The target is RPB15.9 from Arabidopsis.

Target sequence: MSGEEEENAAELKIGDEFLKAKCLMNCEVSLILEHKFEQLQQVSEDPMNQVSQVFEKSLQYVKRFSRYKNPDAVRQVREILSRHQLTEFELCVLGNLCPETVEEAVAMVPSLKTKGRAHDDEAIEKMLNDLSLVKRFE

Starting minibinder sequence: GDLDERLMDMAESVIELLKESRDPEDTRILQSLFISVLADMIRNGADPEEPKRLRKRFREALRRAQ

A model of the two together, with the target as the first chain:
Amino acid sequence: MSGEEEENAAELKIGDEFLKAKCLMNCEVSLILEHKFEQLQQVSEDPMNQVSQVFEKSLQYVKRFSRYKNPDAVRQVREILSRHQLTEFELCVLGNLCPETVEEAVAMVPSLKTKGRAHDDEAIEKMLNDLSLVKRFE
Amino acid sequence: GDLDERLMDMAESVIELLKESRDPEDTRILQSLFISVLADMIRNGADPEEPKRLRKRFREALRRAQ
């Protein structure tokens, strides 16, 4: 019985409905929440008093765990990852955790190596190299 | 640890926000945040039962936010 709690996308236990859901990376959510806060700043003299505690905690979380800060970099990361025939969940895990090697990427997302998928080591390495360039020049 | 506590606090906050959400855009953001927090919990070695409980609560809140 494959009841292990490893980081396999099919075995992540998030639920099948989340495997098909559109996912936003932490860096994307950060930009959305920052934009909402900026809009509030335009109409309020004390915008911090106008946000809920949960909004504030959410923004703190995504800013802390976001690996890309520049909006152009975030767009490029989404673009790069979208080319690689990833599920939305796989895309978000890779974009959030930013593995540096093929071995790390497969450990984080074992479903990349599921039989019948087109993710050989060379393809994964190219993806990671493209992402590293975005981070380097961010 | 401190990271586990922050992740749990965030997951619970997302679930509570979802219960009060009326904006479909906010629901999409909350769903994405929840998935991200669960993934981080799993990567950090959280007790497998915690993500399962949180996922059930989130699913119930999502249905009601419908």

All structures and effects described here come from computation, and none has been measured in an experiment.

The first variant changes the binder's Leu33 to Glu and Arg43 to Tyr, both in helix 2, and is predicted to diminish binding. Neither it nor the starting design can be placed reliably on the target, so contacts offer no explanation. The starting design remains the baseline, the best design so far, on which the next variant is built.

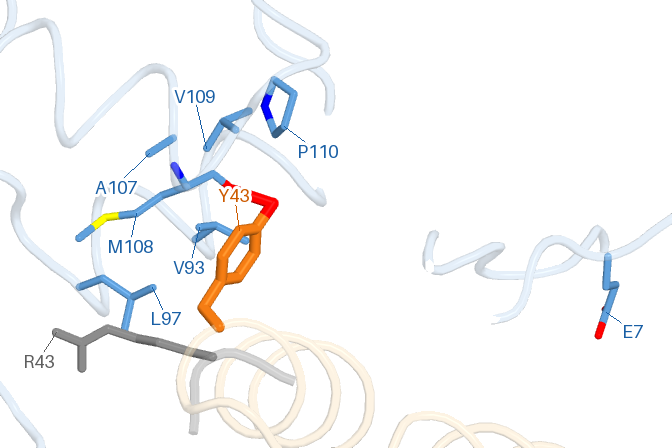
Arg43 to Tyr, with the old side chain gray, the new one orange, and target residues including Val93, Leu97 and Met108 blue. Each close-up shows one of several predicted models, with close polar atoms joined by dashes; the discussion ignores those that don't recur across predictions.

With Arg6 to Asp in helix 1, predicted affinity rises. The binder now takes a defined position, with Asp6 forming a salt bridge to the target's Arg64. The charge reversal probably turns repulsion between arginines into attraction, and it is carried forward.

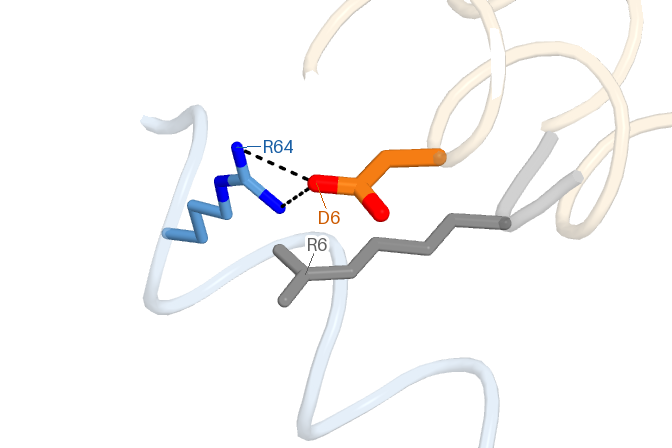
Arg6 to Asp, shown with the target's Arg64.

Glu25 to Lys and Arg28 to His come together in helix 2, and the modelled interface deteriorates. In the baseline, Glu25 has no lasting contact, while Arg28 rests against the target's Lys22 and Leu24 despite sharing the lysine's charge. The variant has no reliable placement and is dropped. Losing arginine's long packing surface may matter, but the mutations cannot be judged separately.

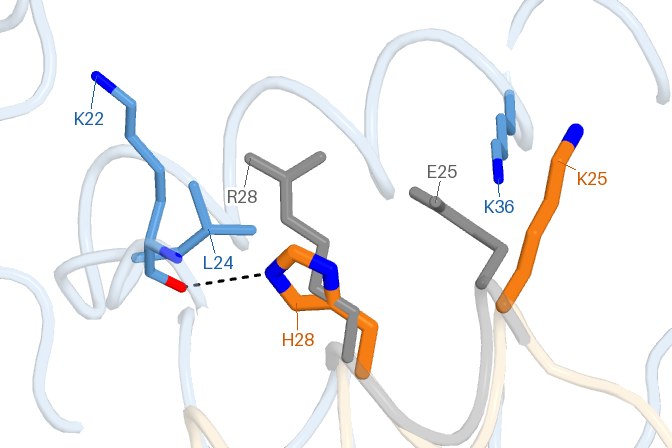
Arg28 to His and Glu25 to Lys, with the target's Lys22, Leu24 and Lys36.

Lys56 to Arg, in helix 3, leaves predicted affinity about the same. Neither side chain engages the target steadily, and Lys56 stays. Elsewhere, the binder's Arg43 loses its salt bridge to the target's Glu104 at no evident cost.

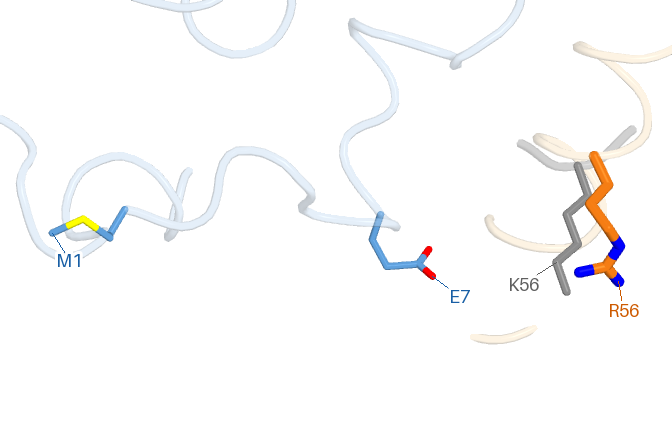
Lys56 to Arg, with the target's Met1 and Glu7.

Pairing Leu30 to Lys in helix 2 with Lys52 to Val in helix 3 is predicted to boost binding. Position 30 has no steady contact before or after. Lys52 only grazes the target's Glu7, whereas Val52 also brushes Asn8 and Ala9, and the binder's Leu38 gains packing against the target's Ile14. A closer fit in this region may explain the gain, though neither mutation can take sole credit. Both enter the baseline.

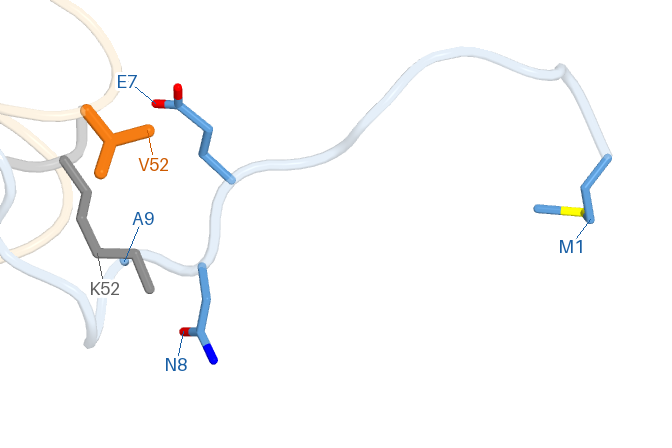
Lys52 to Val, with the target's Glu7, Asn8 and Ala9.

When helix 1 takes Ser13 to Phe, predicted affinity falls sharply. The small serine lies against the target's Val54, and with phenylalanine the binder no longer docks convincingly. The ring is probably too bulky for this arrangement, so serine stays.

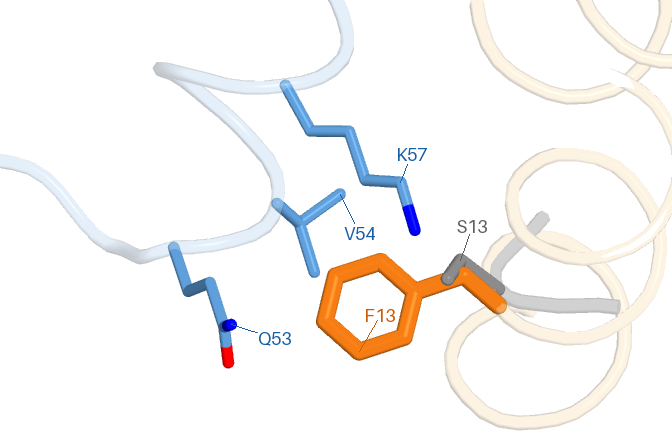
Ser13 to Phe, with the target's Gln53, Val54 and Lys57.

Ala39 to Ser, in helix 2, is predicted to diminish binding. Light contact with the target's Val93 and Met108 shifts to Val93 and Leu97, while the binder's Leu38 and Arg43 lose their packing against the target's Ile14 and Met108, respectively. A hydroxyl likely suits these greasy surroundings poorly, since it gives up water without finding a partner. Alanine is retained.

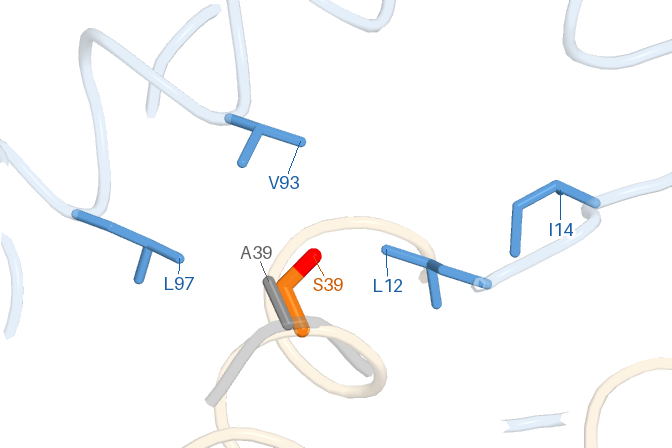
Ala39 to Ser, with the target's Leu12, Ile14, Val93 and Leu97.

With Ile29 to Val in helix 2, the modelled interface deteriorates severely. Isoleucine only skims the target's Leu24, Val29, Ile32 and Lys36, yet removing a methyl group leaves the binder's position uncertain. Reach into this largely nonpolar patch may matter, although such faint contacts do not explain so large an effect. Ile29 stays.

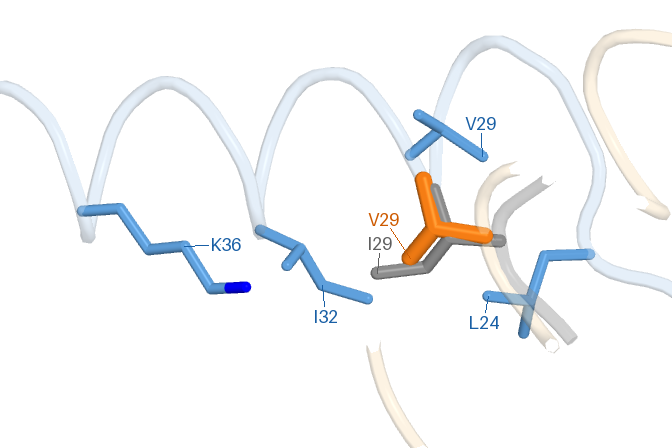
Ile29 to Val, with the target's Leu24, Val29, Ile32 and Lys36.

Arg59 to Glu, in helix 3, makes predicted affinity fall steeply. Arginine forms salt bridges with the target's Glu7 and Glu17 and lies against the latter, while the variant finds no dependable placement. Glutamate would presumably be repelled by these acidic neighbours, and it is not kept.

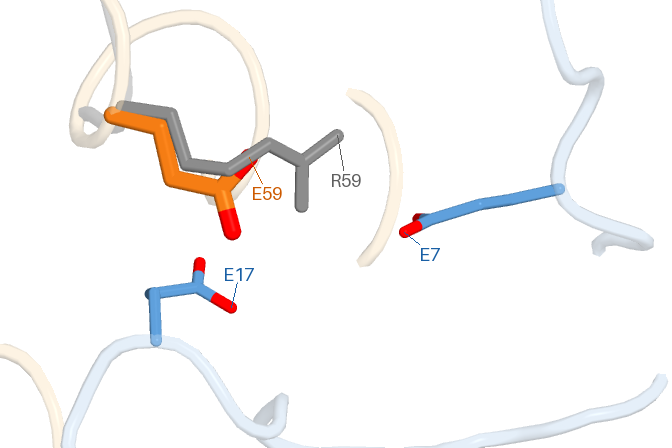
Arg59 to Glu, with the variant laid onto the earlier design's pose and the target's Glu7 and Glu17 drawn.

One turn away, Arg55 to Thr is predicted to diminish binding. Arginine pairs with the target's Glu7, stretches along Lys13, Ile14 and Gly15, and hydrogen bonds to the Ile14 backbone. Threonine merely grazes the target's Phe18 and seems too short to hold that loop. The binder's Arg43 also ends up near the like-charged Arg67 of the target. The baseline keeps Arg55.

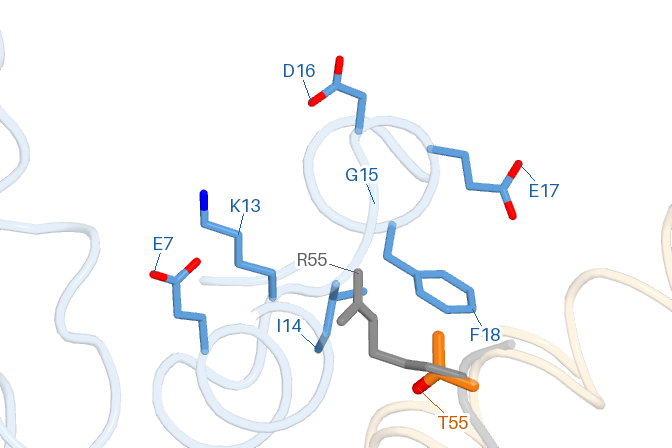
Arg55 to Thr, with the target's Glu7 and the stretch from Lys13 to Phe18.

Leu17 to Ala, in helix 1, makes predicted affinity rise steeply. Both side chains sit against the target's Val54, so the contacts alone do not explain the gain. One possibility is that the smaller residue lets the helix settle more comfortably against the target. Ala17 joins the baseline.

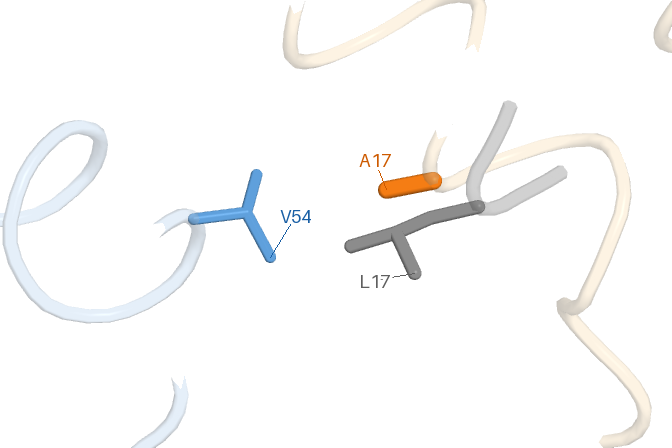
Leu17 to Ala, with the target's Val54.

The next variant combines Ser36 to Asp in helix 2 with Val52 to Arg in helix 3, and the modelled interface deteriorates greatly. Aspartate preserves serine's hydrogen bonds to the target's Asn26, Tyr61 and Asn96, but binder positions 36 and 37 lose their backbone hydrogen bonds with Tyr61. The binder's Leu33 and Asp40 also come away from the target's Tyr61 and Phe65, respectively, and position 52 trades packing against the target's Ala9 for a glancing contact with Glu7. A charge in serine's snug site may unseat the helix, but either mutation could be responsible. Neither is kept.

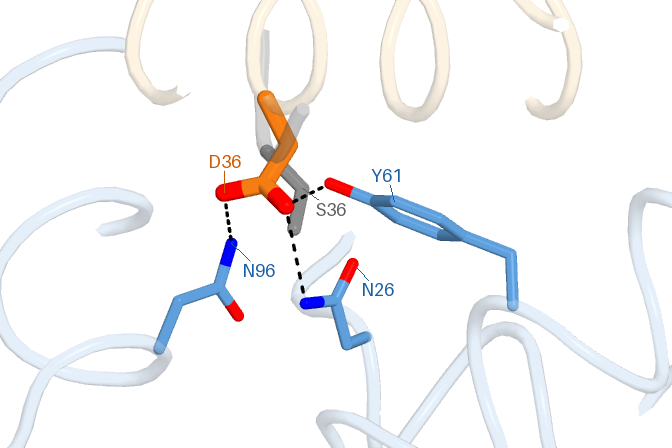
Ser36 to Asp, with the target's Asn26, Tyr61 and Asn96.

Ser13 to Phe returns, now alongside Ala17, and predicted affinity falls. In this baseline, serine hydrogen bonds to the target's Lys57. The ring instead lies against Gln53, Val54 and Lys57, and the binder's Leu33 gains contact with the target's Ser58. However, the binder loses Asp9's salt bridge to Lys57, Met10's packing against Ser58 and Ser36's backbone hydrogen bond with Tyr61. The added packing apparently fails to repay what it displaces, and serine remains.

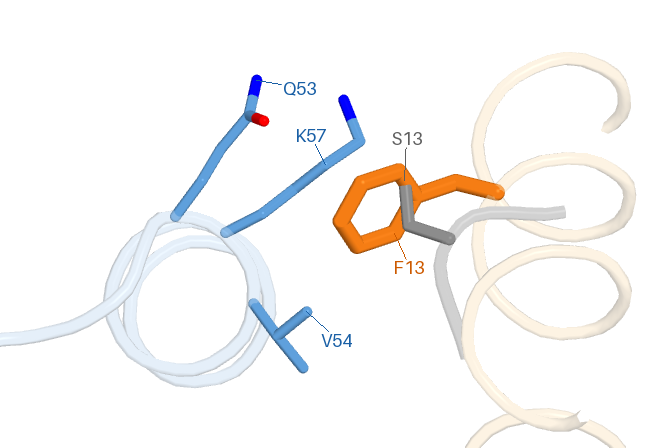
Ser13 to Phe, drawn with Gln53, Val54 and Lys57 of the target.

Arg55 to Asp, in helix 3, is predicted to diminish binding greatly. Aspartate still touches the target's Ile14 but lacks the hydrogen bond that arginine now makes to the Lys13 backbone. In helix 2, Val37 and Arg43 lose hydrogen bonds with the target's Tyr61 and Leu97, and Asp40 leaves the target's Phe65. Together with the threonine result, this suggests that the site favors a long, positive hydrogen bond donor. Arg55 stays.

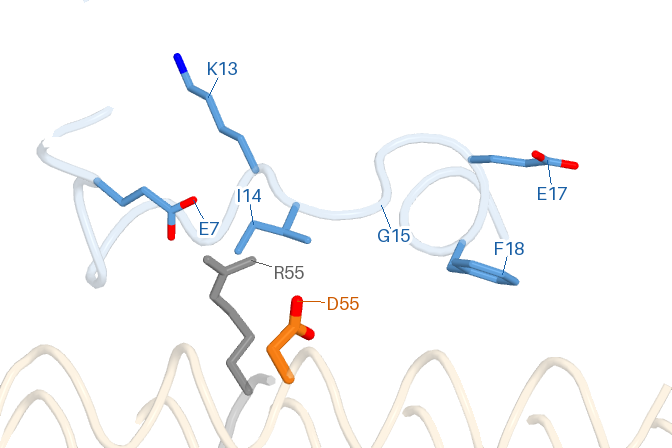
Arg55 to Asp, with target residues including Glu7, Lys13, Ile14 and Glu17.

After Ile42 to Val in helix 2, the modelled interface is about as good as before. The shorter side chain gives up contact with the target's Leu12, and the binder's Arg43 loses its hydrogen bond to the target's Leu97 backbone. These contacts appear dispensable here, but with nothing gained, the baseline is unchanged.

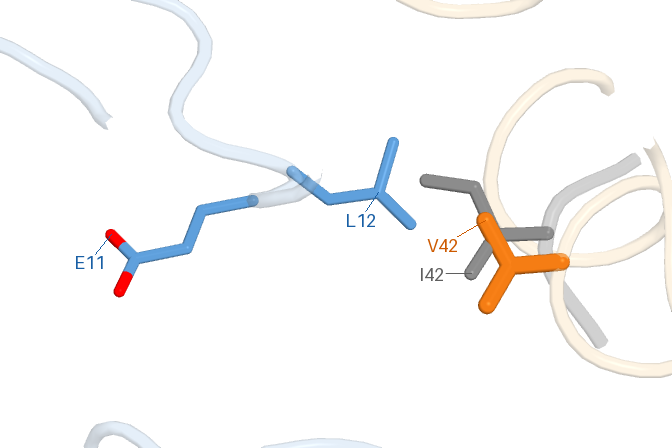
Ile42 to Val, with the target's Glu11 and Leu12.

With Leu33 to Ile in helix 2, the modelled interface improves. Leucine meets the target's Tyr61, whereas isoleucine nestles among Val29, Ser58, Tyr61 and Val62. The binder's Ile29 also gains packing against the target's own Leu33, although the binder's Ser36 loses its hydrogen bond to the target's Asn96. Leucine and isoleucine are the same size, so the benefit probably comes from shape, with branching nearer the backbone filling this site better. Ile33 is carried forward.

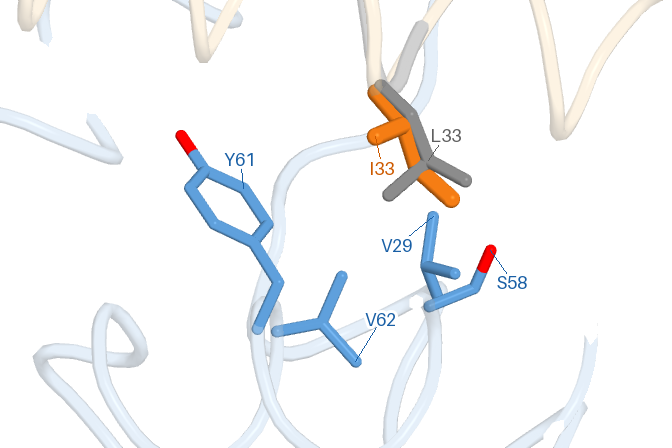
Leu33 to Ile, with the target's Val29, Ser58, Tyr61 and Val62.

Glu49 to Arg reverses a charge in helix 3, and predicted affinity holds roughly steady. Neither residue keeps a contact with the target, which likely explains the tolerance. Glu49 is retained.

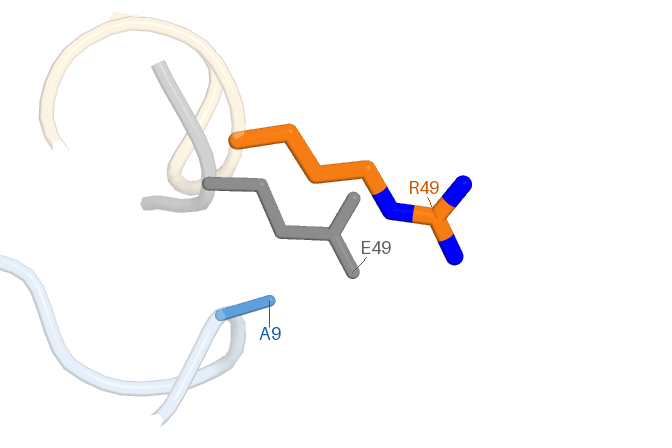
Glu49 to Arg, with the target's Ala9.

On the baseline containing Ile33, Ser13 to Phe is predicted to diminish binding. The ring again replaces a hydrogen bond to the target's Lys57 with packing against Gln53, Val54 and Lys57. The binder's Asp9 loses its salt bridge to that lysine, and its Met10 parts from the target's Lys57 and Ser58. Phenylalanine is set aside, its bulk seemingly disruptive in every background tried.

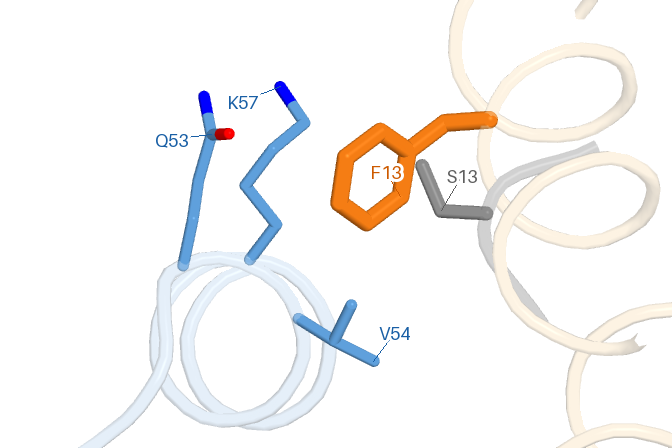
Ser13 to Phe, alongside target residues Gln53, Val54 and Lys57.

Arg28 to Leu in helix 2, together with Leu62 to Met in helix 3, leaves predicted binding essentially unchanged. Leu28 preserves arginine's packing against the target's Lys22 and Leu24 but not its salt bridge to Glu88, while position 62 has no persistent contact either way. The binder's Arg43 also loses its salt bridge to the target's Glu104. Packing may matter more than charge at position 28, though a paired change cannot establish that. Neither mutation is adopted.

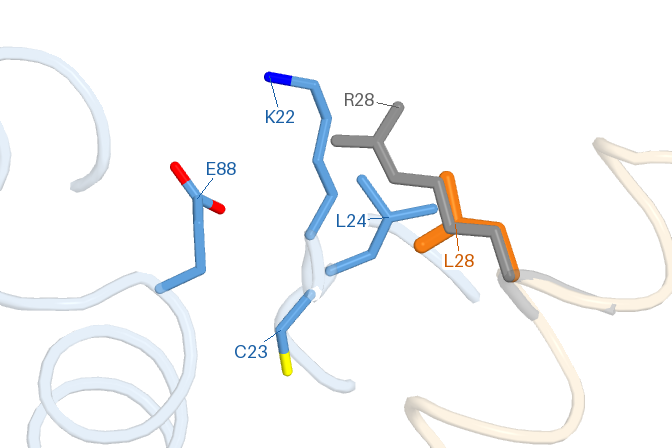
Arg28 to Leu, with the target's Lys22, Cys23, Leu24 and Glu88.

The best design overall carries Arg6 to Asp, Leu17 to Ala, Leu30 to Lys, Leu33 to Ile and Lys52 to Val. Its predicted binding is far better than that of the starting design, and its interface is modelled with confidence.

Final sequence: GDLDEDLMDMAESVIEALKESRDPEDTRIKQSIFISVLADMIRNGADPEEPVRLRKRFREALRRAQ

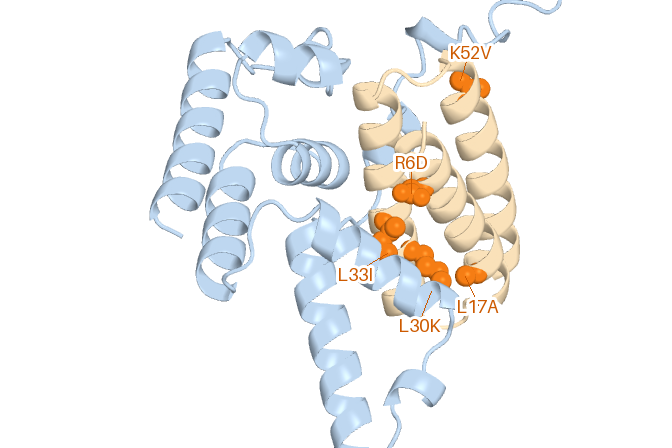
The whole final complex, with the target pale blue, the binder pale orange, and side chains that differ from the start as orange spheres.

Against this target, the predictions favor a binder whose helix 2 supplies a largely nonpolar core. Ile33 fits among the target's Val29, Ser58, Tyr61 and Val62, Ile29 reaches the target's Leu33, and Ala39 sits against the target's Val93 and Leu97. The binder's Ser36, Val37 and Asp40 hydrogen bond with Tyr61, while its Phe34 and Ile35, never varied, cover the target's Phe18.

On either side, the predictions favor complementary charges. In helix 1, acidic Asp6 and Asp9 meet the target's Arg64 and Lys57, with small residues preferred at binder positions 13 and 17. In helix 3, long, positive Arg55 and Arg59 engage the target's Glu17, and Arg55 also holds the loop at Ile14. The changes to avoid, on these predictions, are bulk at 13 or 17, a shorter side chain at 29, a polar one at 39, a short or acidic one at 55, an acid at 59 and, less certainly, a charge at 36.